# A nanobody against 2-hydroxychromene-2-carboxylate isomerase

The starting design is a nanobody set against 2-hydroxychromene-2-carboxylate isomerase from Streptomyces longispororuber. All structures and binding outcomes here are computed, and none has been measured.

Target sequence: MSAPPAAPPRAAPRCYFSFRSPFSWLAWQEAAARHPELAARMEWVPFFDPDPLTARLVADRGGWSPFPDRPPGDDRVWEVPHLAYLAAARLGRGPDFLQAAFRAAFTRGLDLCDRAVVARVGRELGLDPAPLAHAADVPELRAHGLRALLDACADGVFSVPFFVHDHLRCFGLDRLDTFAALLPAPPPTPLSDRHQPAVSGRLRRSTA

Starting binder: EVQLVESGGGLVQAGGSLRLSCVASGINISESLVAWYRQPPGNERDWVATIFYEYILYADSVKGRFTVSRDNAKNTLYLQMNSLEPEDTATYYCWDNSYHIWGQGTLVTVSS

Predicted structure:
């Protein structure tokens, strides 16, 4: 996109999601099927039950976790799939990874918290599987995940899927249609001369 | 302890019907995404059908022939299988997403 904005934009609408959440999976499918223009714009932000280190960092920064206590014996590490998603998104493959991981979890019955499953998803997408399988060990990706959780706190997210754009907040799959209907039209393409030749004393022509 | 136990499998002739049951204990299936999968002999496990609240989804290969349902009072998931074909031969598994647990499976054999 163009030059860094002075403020975080009322840019892309956001959907906070989790691979743990069947409603997030259904929201992914429904957005693509029923609201393709929204789906094309939407930024999917992970919202996950953090490991103890990340949970402490969230608390130290004034955040909070809305996740209920885990059942006994549930030792799954949700950073594994969610930070893998962030890694794939940095390669421009976020939507591909979301689709494949949701399918792996909900139509193939695979445990996304198993690094081998994440590696398999990566291979099936033609991506290098090792960085994806080990994303939860990468400090930069862990920091990115912490930021995502803090963003969720700042946006008032208490469960997923949760749709946000500027001041508009809609919780739940049931509110997807309402969210889409209440979104303002995307900002127009800026008028600055994408196709205008440099003429006379105007020496600019970089473009997005 | 969380447990899923399938039953109702057996031998049936092509064109026949069969109803599988999956009794859950230690979890409340009314609030979970639960599903049926099947594993044909020598093959990977294939998704069959999912029920989650009012949302019901089927694999294309079984649409119109199979119906998933549940009885919340009995904490039981069902799979009604009609118009069975030999390619439906498989071990059928019940699966719960919340705990990521599988039942032991029940064998369905469809003879031609």
């Amino acid at each position: 996109m163009s030059a860094p904005p002075a403020a975080p934009p009322r840019a892309a609408p956001r959907c906070y999601f989790s691979f743990r959440s069947p409603f997030s999976w259904l929201a992914w499918q429904e957005a693509a099927a029923r609201h393709p223009e929204l789906a094309a714009r939407m930024e999917w932000v992970p919202f996950f039950d953090p490991d103890p280190l990340t949970a402490r960092l969230v608390a130290d920064r004034g955040g909070w976790s809305p996740f209920p206590d885990r059942p006994p014996g549930d030792d799954r590490v949700w950073e594994v799939p969610h930070l893998a998603y962030l890694a794939a998104a940095r390669l421009g493959r976020g939507p591909d990874f979301l689709q494949a991981a949701f399918r792996a979890a909900f139509t193939r019955g695979l445990d996304l918290c198993d690094r081998a499953v994440v590696a398999r998803v990566g291979r099936e997408l033609g991506l290098d599987p090792a960085p994806l399988a080990h994303a939860a060990d990468v400090p930069e990706l862990r920091a990115h995940g912490l930021r995502a959780l803090l963003d969720a706190c700042a946006d008032g997210v208490f469960s997923v899927p949760f749709f946000v754009h500027d001041h508009l907040r809609c919780f739940g799959l049931d509110r997807l249609d309402t969210f889409a209907a209440l979104l303002p039209a995307p900002p127009p393409t800026p008028l600055s001369d994408r196709h205008q030749p440099a003429v006379s004393g105007r020496l600019r022509r970089s473009t997005a | 302890e969380v447990q899923l136990v399938e039953s109702g499998g057996g031998l049936v002739q092509a064109g026949g019907s069969l109803r599988l049951s999956c009794v859950a204990s230690g979890i409340n299936i009314s609030e979970s995404l639960v599903a049926w999968y099947r594993q044909p002999p020598g093959n990977e496990r294939d998704w069959v059908a999912t029920i989650f609240y009012e949302y019901i989804l089927y694999a294309d290969s079984v649409k119109g022939r199979f119906t998933v349902s549940r009885d919340n009072a009995k904490n039981t998931l069902y799979l009604q299988m009609n118009s069975l074909e030999p390619e439906d031969t498989a071990t059928y598994y019940c699966w719960d997403n919340s705990y990521h647990i599988w039942g032991q499976g029940t064998l369905v054999t469809v003879s031609s």

Residues are numbered sequentially along each chain, not by an antibody scheme. The binder's CDR1 and CDR2 loops cover a hydrophobic, helical patch formed by the target's Pro22, Phe23, Trp25, Leu26 and Phe106. Its framework lies along target residues Thr107 to Gly109, while CDR3 reaches the target's Pro71, Arg76 and Asp111.

Each design is compared with the template, the best design so far. Mutations are always in the binder.

## Design 1

Q: Does changing tyrosine 55 to alanine, leucine 57 to arginine, serine 98 to aspartate and tyrosine 99 to isoleucine weaken binding?

A: Yes, predicted binding is weaker, so the template stays. Arg57 gains a hydrogen bond to target Gln29 and a salt bridge to Glu30. However, Ala55 no longer reaches target Leu173, Asp98 loses the backbone hydrogen bond to Arg76, and Ile99 leaves Pro71. Together, these losses seem to outweigh the gains.

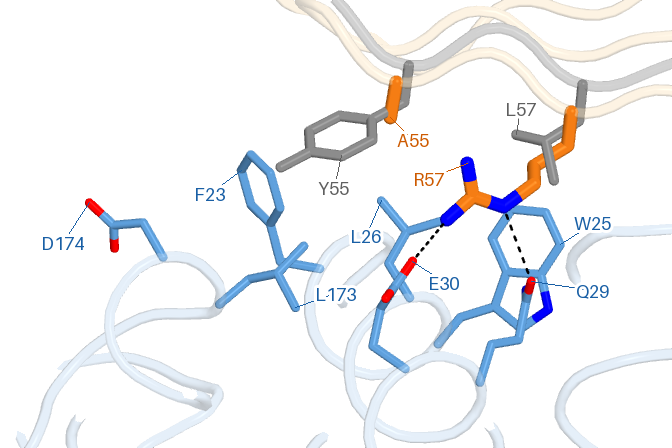
Leucine 57 to arginine and tyrosine 55 to alanine near target Leu26, Gln29, Glu30 and Leu173, with old side chains gray, new ones orange and target residues blue. In every panel, a dashed line is a polar contact in that particular model; some don't hold up in repeat predictions, and the text doesn't count them.

## Design 2

Q: What happens to binding when the binder carries leucine 33 to tyrosine?

A: Predicted binding improves, and this becomes the template. In CDR1, Tyr33 keeps leucine's contacts with target Pro22, Trp25 and Phe106 and adds a hydrogen bond to the Phe106 backbone, while binder Leu57 loses touch with Trp25. The new bond may help in this setting.

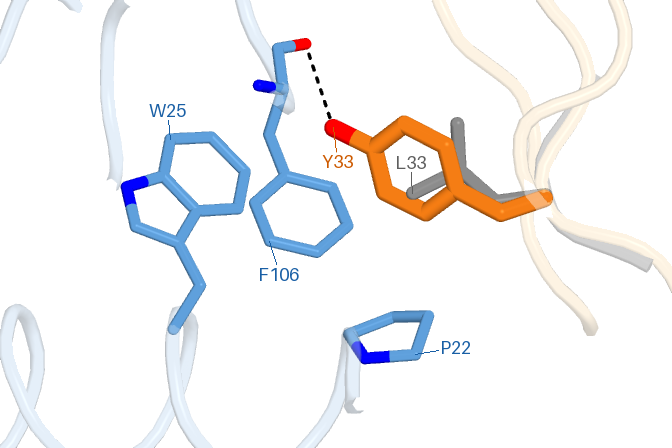
Leucine 33 to tyrosine beside target Pro22, Trp25 and Phe106, with the old binder laid onto the new pose.

## Design 3

Q: Asparagine 97 to glutamine with histidine 100 to leucine: good idea or bad idea?

A: Good idea: predicted affinity rises, and both CDR3 mutations are kept. The longer Gln97 still meets target Phe106 and now also reaches Pro22 and hydrogen-bonds to the Arg20 backbone. Leu100 stays against target Asp111 but gives up histidine's contact with Leu110 and bond to the Gly109 backbone. Binder Tyr55 also loses contact with target Arg205. Glutamine's reach is a plausible cause, though neither mutation is tested alone.

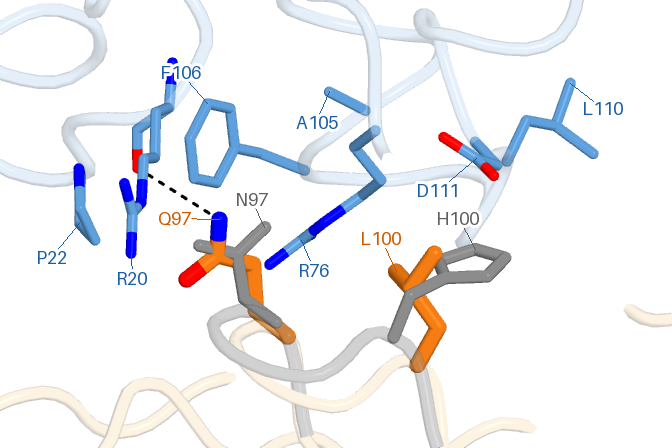
Asparagine 97 to glutamine and histidine 100 to leucine near target Arg20, Pro22, Phe106 and Asp111.

## Design 4

Q: Suppose we change isoleucine 29 to valine, valine 34 to leucine, glutamate 54 to glutamine and isoleucine 56 to leucine. Would the binder be poorer?

A: No, it is predicted to be better, and all four mutations join the template. These CDR1 and CDR2 positions make no lasting contact with the target before or after, so the contacts do not explain the gain.

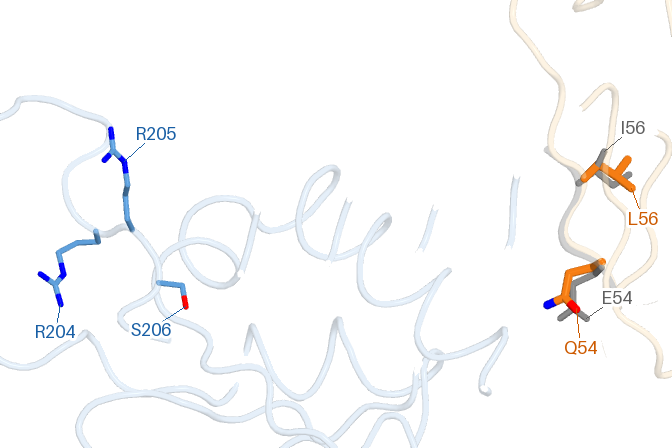
Isoleucine 56 to leucine and glutamate 54 to glutamine, shown with target Arg204, Arg205 and Ser206.

## Design 5

Q: Does changing leucine 57 to valine and serine 98 to proline weaken binding?

A: Yes, predicted binding is far weaker, with no reliable placement on the target. In the template, Leu57 only grazes target Leu26 and Gln29, while Ser98 makes a backbone hydrogen bond to Arg76. Proline restricts the backbone and lacks an amide hydrogen, so it may disturb CDR3, but valine could also contribute.

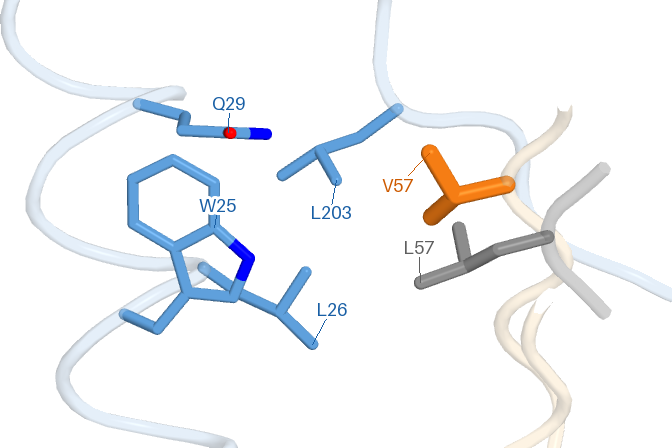
Leucine 57 to valine near target Trp25, Leu26 and Gln29.

## Design 6

Q: What happens to binding with tyrosine 33 to phenylalanine?

A: Predicted binding deteriorates. In the current template, Tyr33 hydrogen-bonds to target Trp25. Phenylalanine keeps the contacts with Pro22, Trp25 and Phe106 but lacks the hydroxyl for that bond, and binder Leu57 regains contact with Trp25. A rigid ring may suit this spot less well without its polar tip.

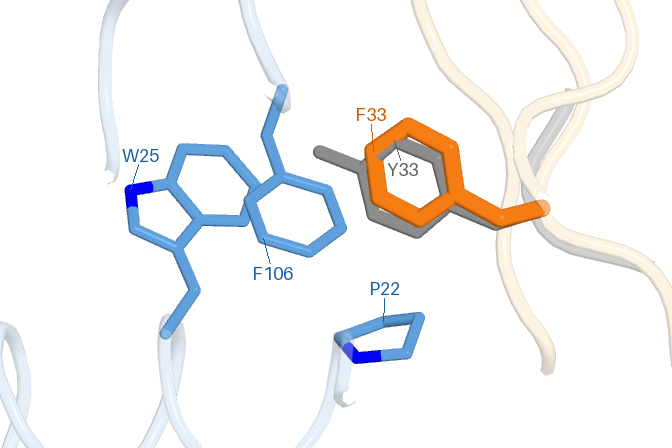
Tyrosine 33 to phenylalanine beside target Pro22, Trp25 and Phe106.

## Design 7

Q: Tyrosine 33 to phenylalanine with tyrosine 53 to valine: good idea or bad idea?

A: Bad idea: predicted binding drops sharply. Phe33 behaves as in design 6, while the small Val53 hardly reaches target Phe23, which Tyr53 rests against. The steeper fall suggests that this aromatic contact in CDR2 matters.

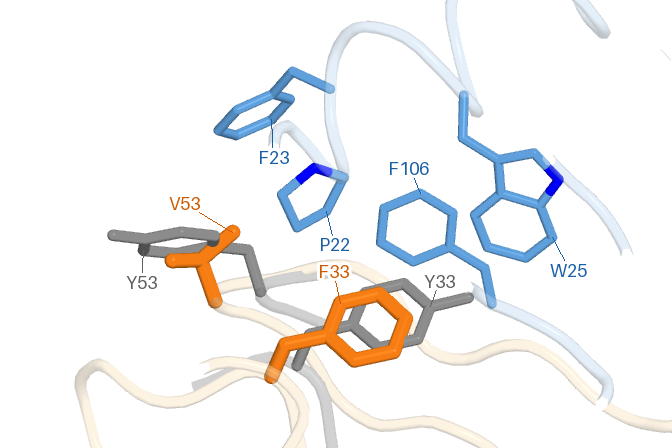
Tyrosine 33 to phenylalanine and tyrosine 53 to valine near target Pro22, Phe23, Trp25 and Phe106.

## Design 8

Q: Suppose we change phenylalanine 52 to tyrosine, tyrosine 55 to phenylalanine, glutamine 97 to arginine and tyrosine 99 to leucine. Would the binder be poorer?

A: Yes, far poorer by prediction, and its position becomes uncertain. The template's Phe52 sits against target Pro22, Phe23 and Leu26, and Gln97 fits between Arg20, Pro22 and Phe106. An added hydroxyl or a long, charged side chain might fit badly there, but no single mutation can be blamed.

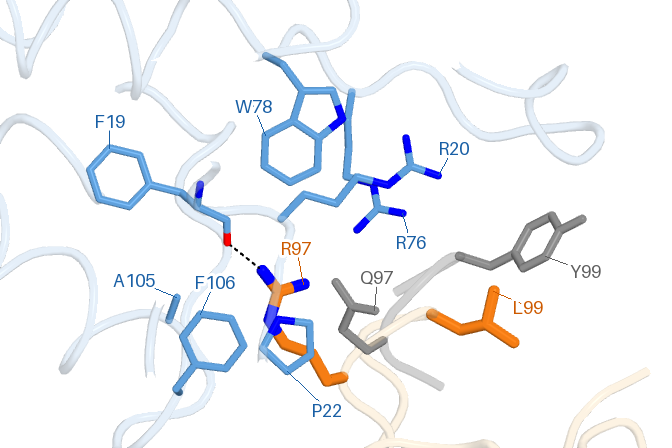
Glutamine 97 to arginine and tyrosine 99 to leucine near target Arg20, Pro22, Arg76 and Phe106.

## Design 9

Q: Does changing tyrosine 55 to histidine and tyrosine 99 to phenylalanine weaken binding?

A: No, predicted binding is about unchanged, and the template stays. The binder shifts, with His55 retaining target Leu26 but losing Leu173, and Phe99 still lying against Pro71. Keeping rings at both positions may preserve enough of the packing.

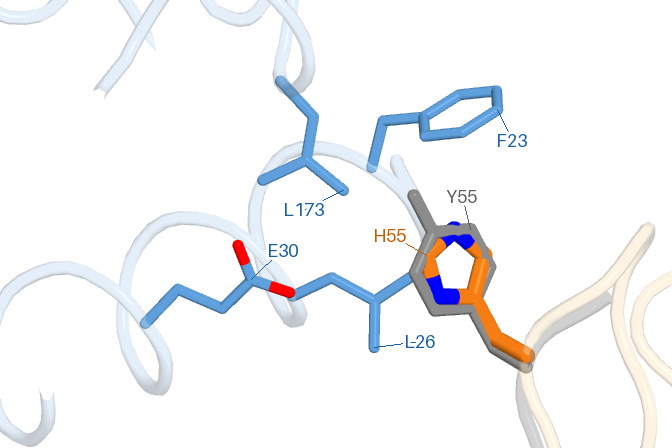
Tyrosine 55 to histidine near target Phe23, Leu26 and Leu173.

## Design 10

Q: What happens to binding with threonine 50 to isoleucine, phenylalanine 52 to tryptophan, tyrosine 55 to histidine and tyrosine 99 to aspartate?

A: Predicted binding deteriorates greatly, and no dependable bound arrangement emerges. Thr50 only brushes target Phe106 in the template, and His55 is tolerated in design 9. Tryptophan may crowd the target's Pro22, Phe23 and Leu26, and aspartate offers no ring for Pro71, but their effects cannot be separated.

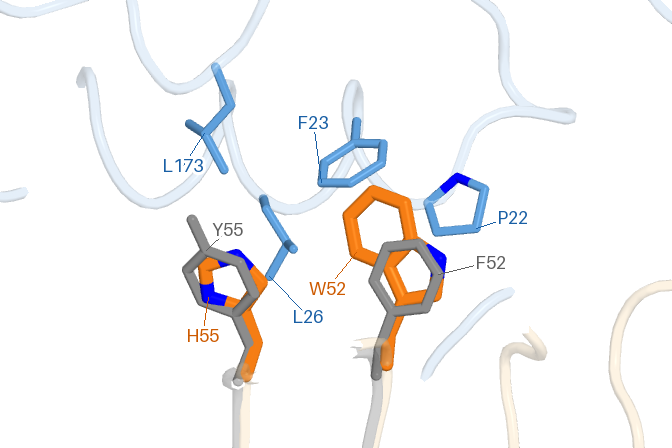
Tyrosine 55 to histidine and phenylalanine 52 to tryptophan near target Pro22, Phe23, Leu26 and Leu173, with the variant laid onto the earlier design's pose.

## Design 11

Q: Tyrosine 33 to leucine: good idea or bad idea?

A: Neither, really. Predicted binding holds about steady, and Tyr33 stays. Leucine touches target Pro22, Trp25 and Phe106 without the hydrogen bond, and binder Leu57 again meets Trp25. The bond is therefore apparently dispensable. The contacts do not explain why leucine fares better than phenylalanine, or why tyrosine's advantage in design 2 fades here.

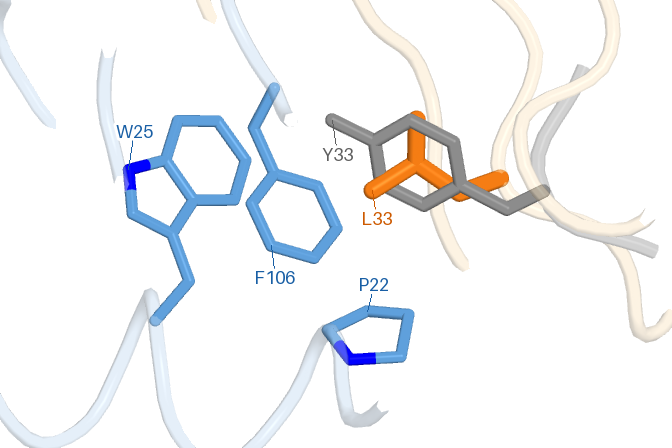
Tyrosine 33 to leucine beside target Pro22, Trp25 and Phe106.

## Design 12

Q: Suppose we change tyrosine 55 to glutamate, serine 98 to isoleucine, tyrosine 99 to histidine and leucine 100 to glycine. Would the binder be poorer?

A: Yes, much poorer by prediction, with no trustworthy placement. Glutamate brings charge to a position facing target Leu26 and Leu173, and the other mutations rebuild the CDR3 stretch that meets Pro71, Arg76 and Asp111. Either disturbance could be responsible.

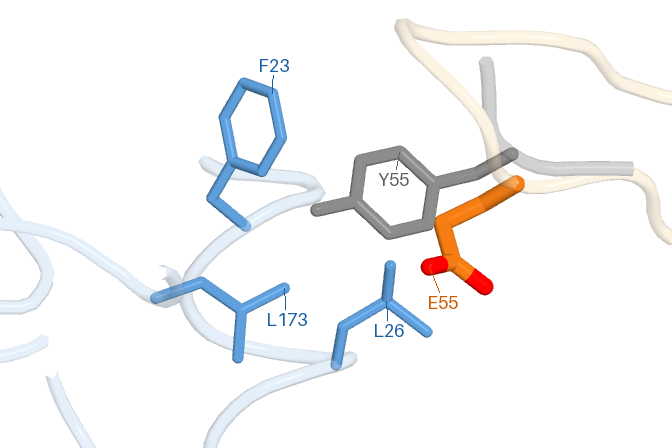
Tyrosine 55 to glutamate near target Phe23, Leu26 and Leu173.

## Design 13

Q: Does changing tyrosine 33 to isoleucine, threonine 50 to lysine, tyrosine 99 to tryptophan and leucine 100 to tyrosine weaken binding?

A: Yes, predicted binding is far weaker, and how the binder sits is unclear. Lysine introduces charge near target Phe106, isoleucine changes the shape facing Trp25, and larger rings may crowd the area around Pro71 and Asp111. The cause remains unresolved.

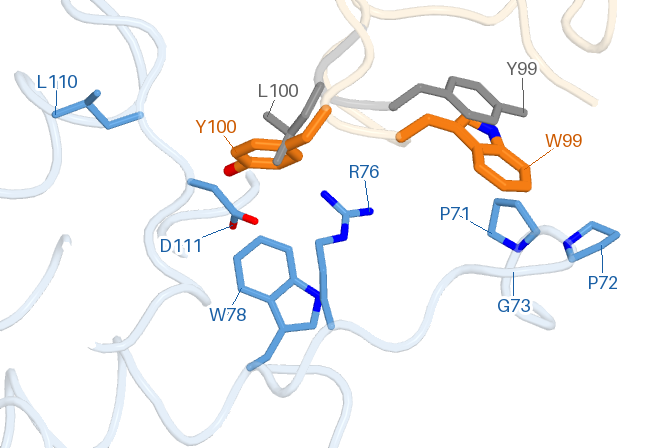
Leucine 100 to tyrosine and tyrosine 99 to tryptophan near target Pro71, Arg76 and Asp111.

## Design 14

Q: What happens to binding with serine 98 to proline and leucine 100 to lysine?

A: Predicted binding falls steeply. Pro98 loses the backbone hydrogen bond to target Arg76. Lys100 still touches Asp111 but places its positive charge near Arg76, and binder Gln97 loses contact with target Pro22. Charge repulsion and an altered loop probably act together.

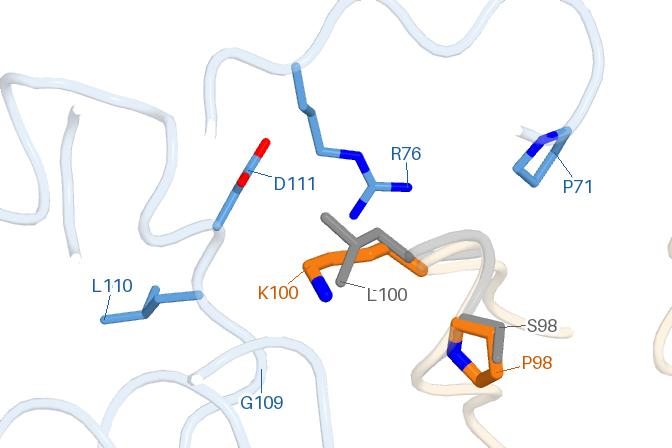
Leucine 100 to lysine and serine 98 to proline near target Arg76 and Asp111.

## Design 15

Q: Tyrosine 55 to arginine with leucine 100 to tyrosine: good idea or bad idea?

A: Bad idea: predicted binding drops a long way. Arg55 keeps target Leu26 and trades Leu173 for a salt bridge with Glu30, while Tyr100 adds Arg76 and Leu110 to its Asp111 contact. The binder shifts, perhaps to accommodate these side chains, but the contacts alone do not explain the loss.

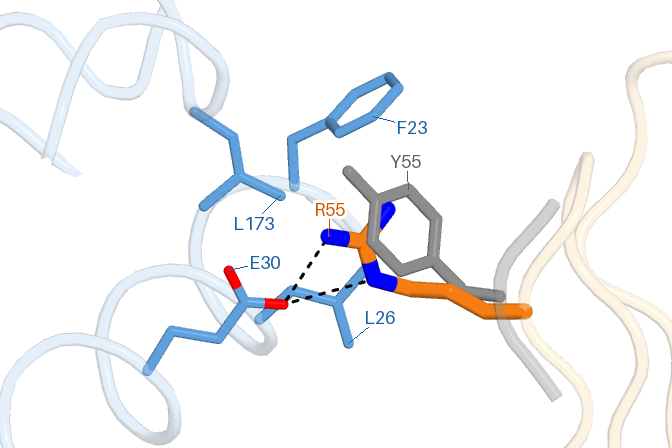
Tyrosine 55 to arginine near target Leu26, Glu30 and Leu173.

## What this target wants

Design 4 is the best overall, with a confidently modelled interface and predicted binding far better than the start. It carries Val29, Tyr33, Leu34, Gln54, Leu56, Gln97 and Leu100.

Final binder: EVQLVESGGGLVQAGGSLRLSCVASGINVSESYLAWYRQPPGNERDWVATIFYQYLLYADSVKGRFTVSRDNAKNTLYLQMNSLEPEDTATYYCWDQSYLIWGQGTLVTVSS

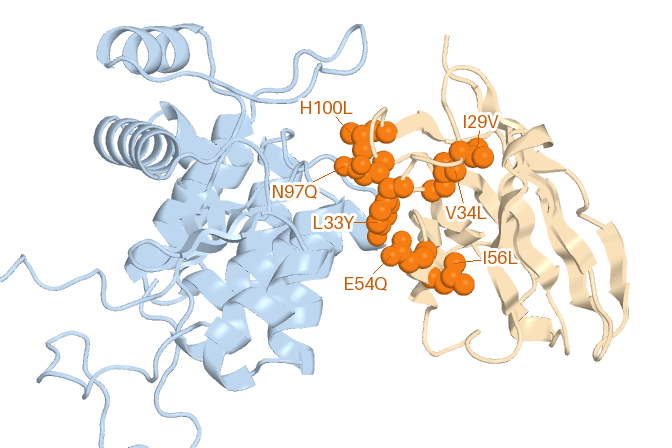
The whole final complex, with the target pale blue, the binder pale orange and side chains that differ from the start as orange spheres.

The predictions favor covering the target's hydrophobic patch with binder Phe52, rings at positions 53 and 55, and tyrosine or leucine at 33. In CDR3, they favor Gln97 reaching the target's Arg20 backbone, Ser98 bonding to Arg76, tyrosine or phenylalanine at 99 against Pro71, and Leu100 beside Asp111.

The binder's framework contacts persist from start to finish, though no mutation tests them: Tyr37, Trp47 and nearby CDR3 residue Trp95 line target Thr107 to Gly109, and Glu44 forms a salt bridge with Arg120.

The predictions argue against phenylalanine at binder position 33 and valine at 53. With less certainty, since these appear only in combinations, they also disfavor larger residues at 52, charge at 55, proline at 98, and lysine or tyrosine at 100. Neither design that gains a salt bridge to target Glu30 improves predicted binding, so preserving the existing fit appears more valuable than adding that contact.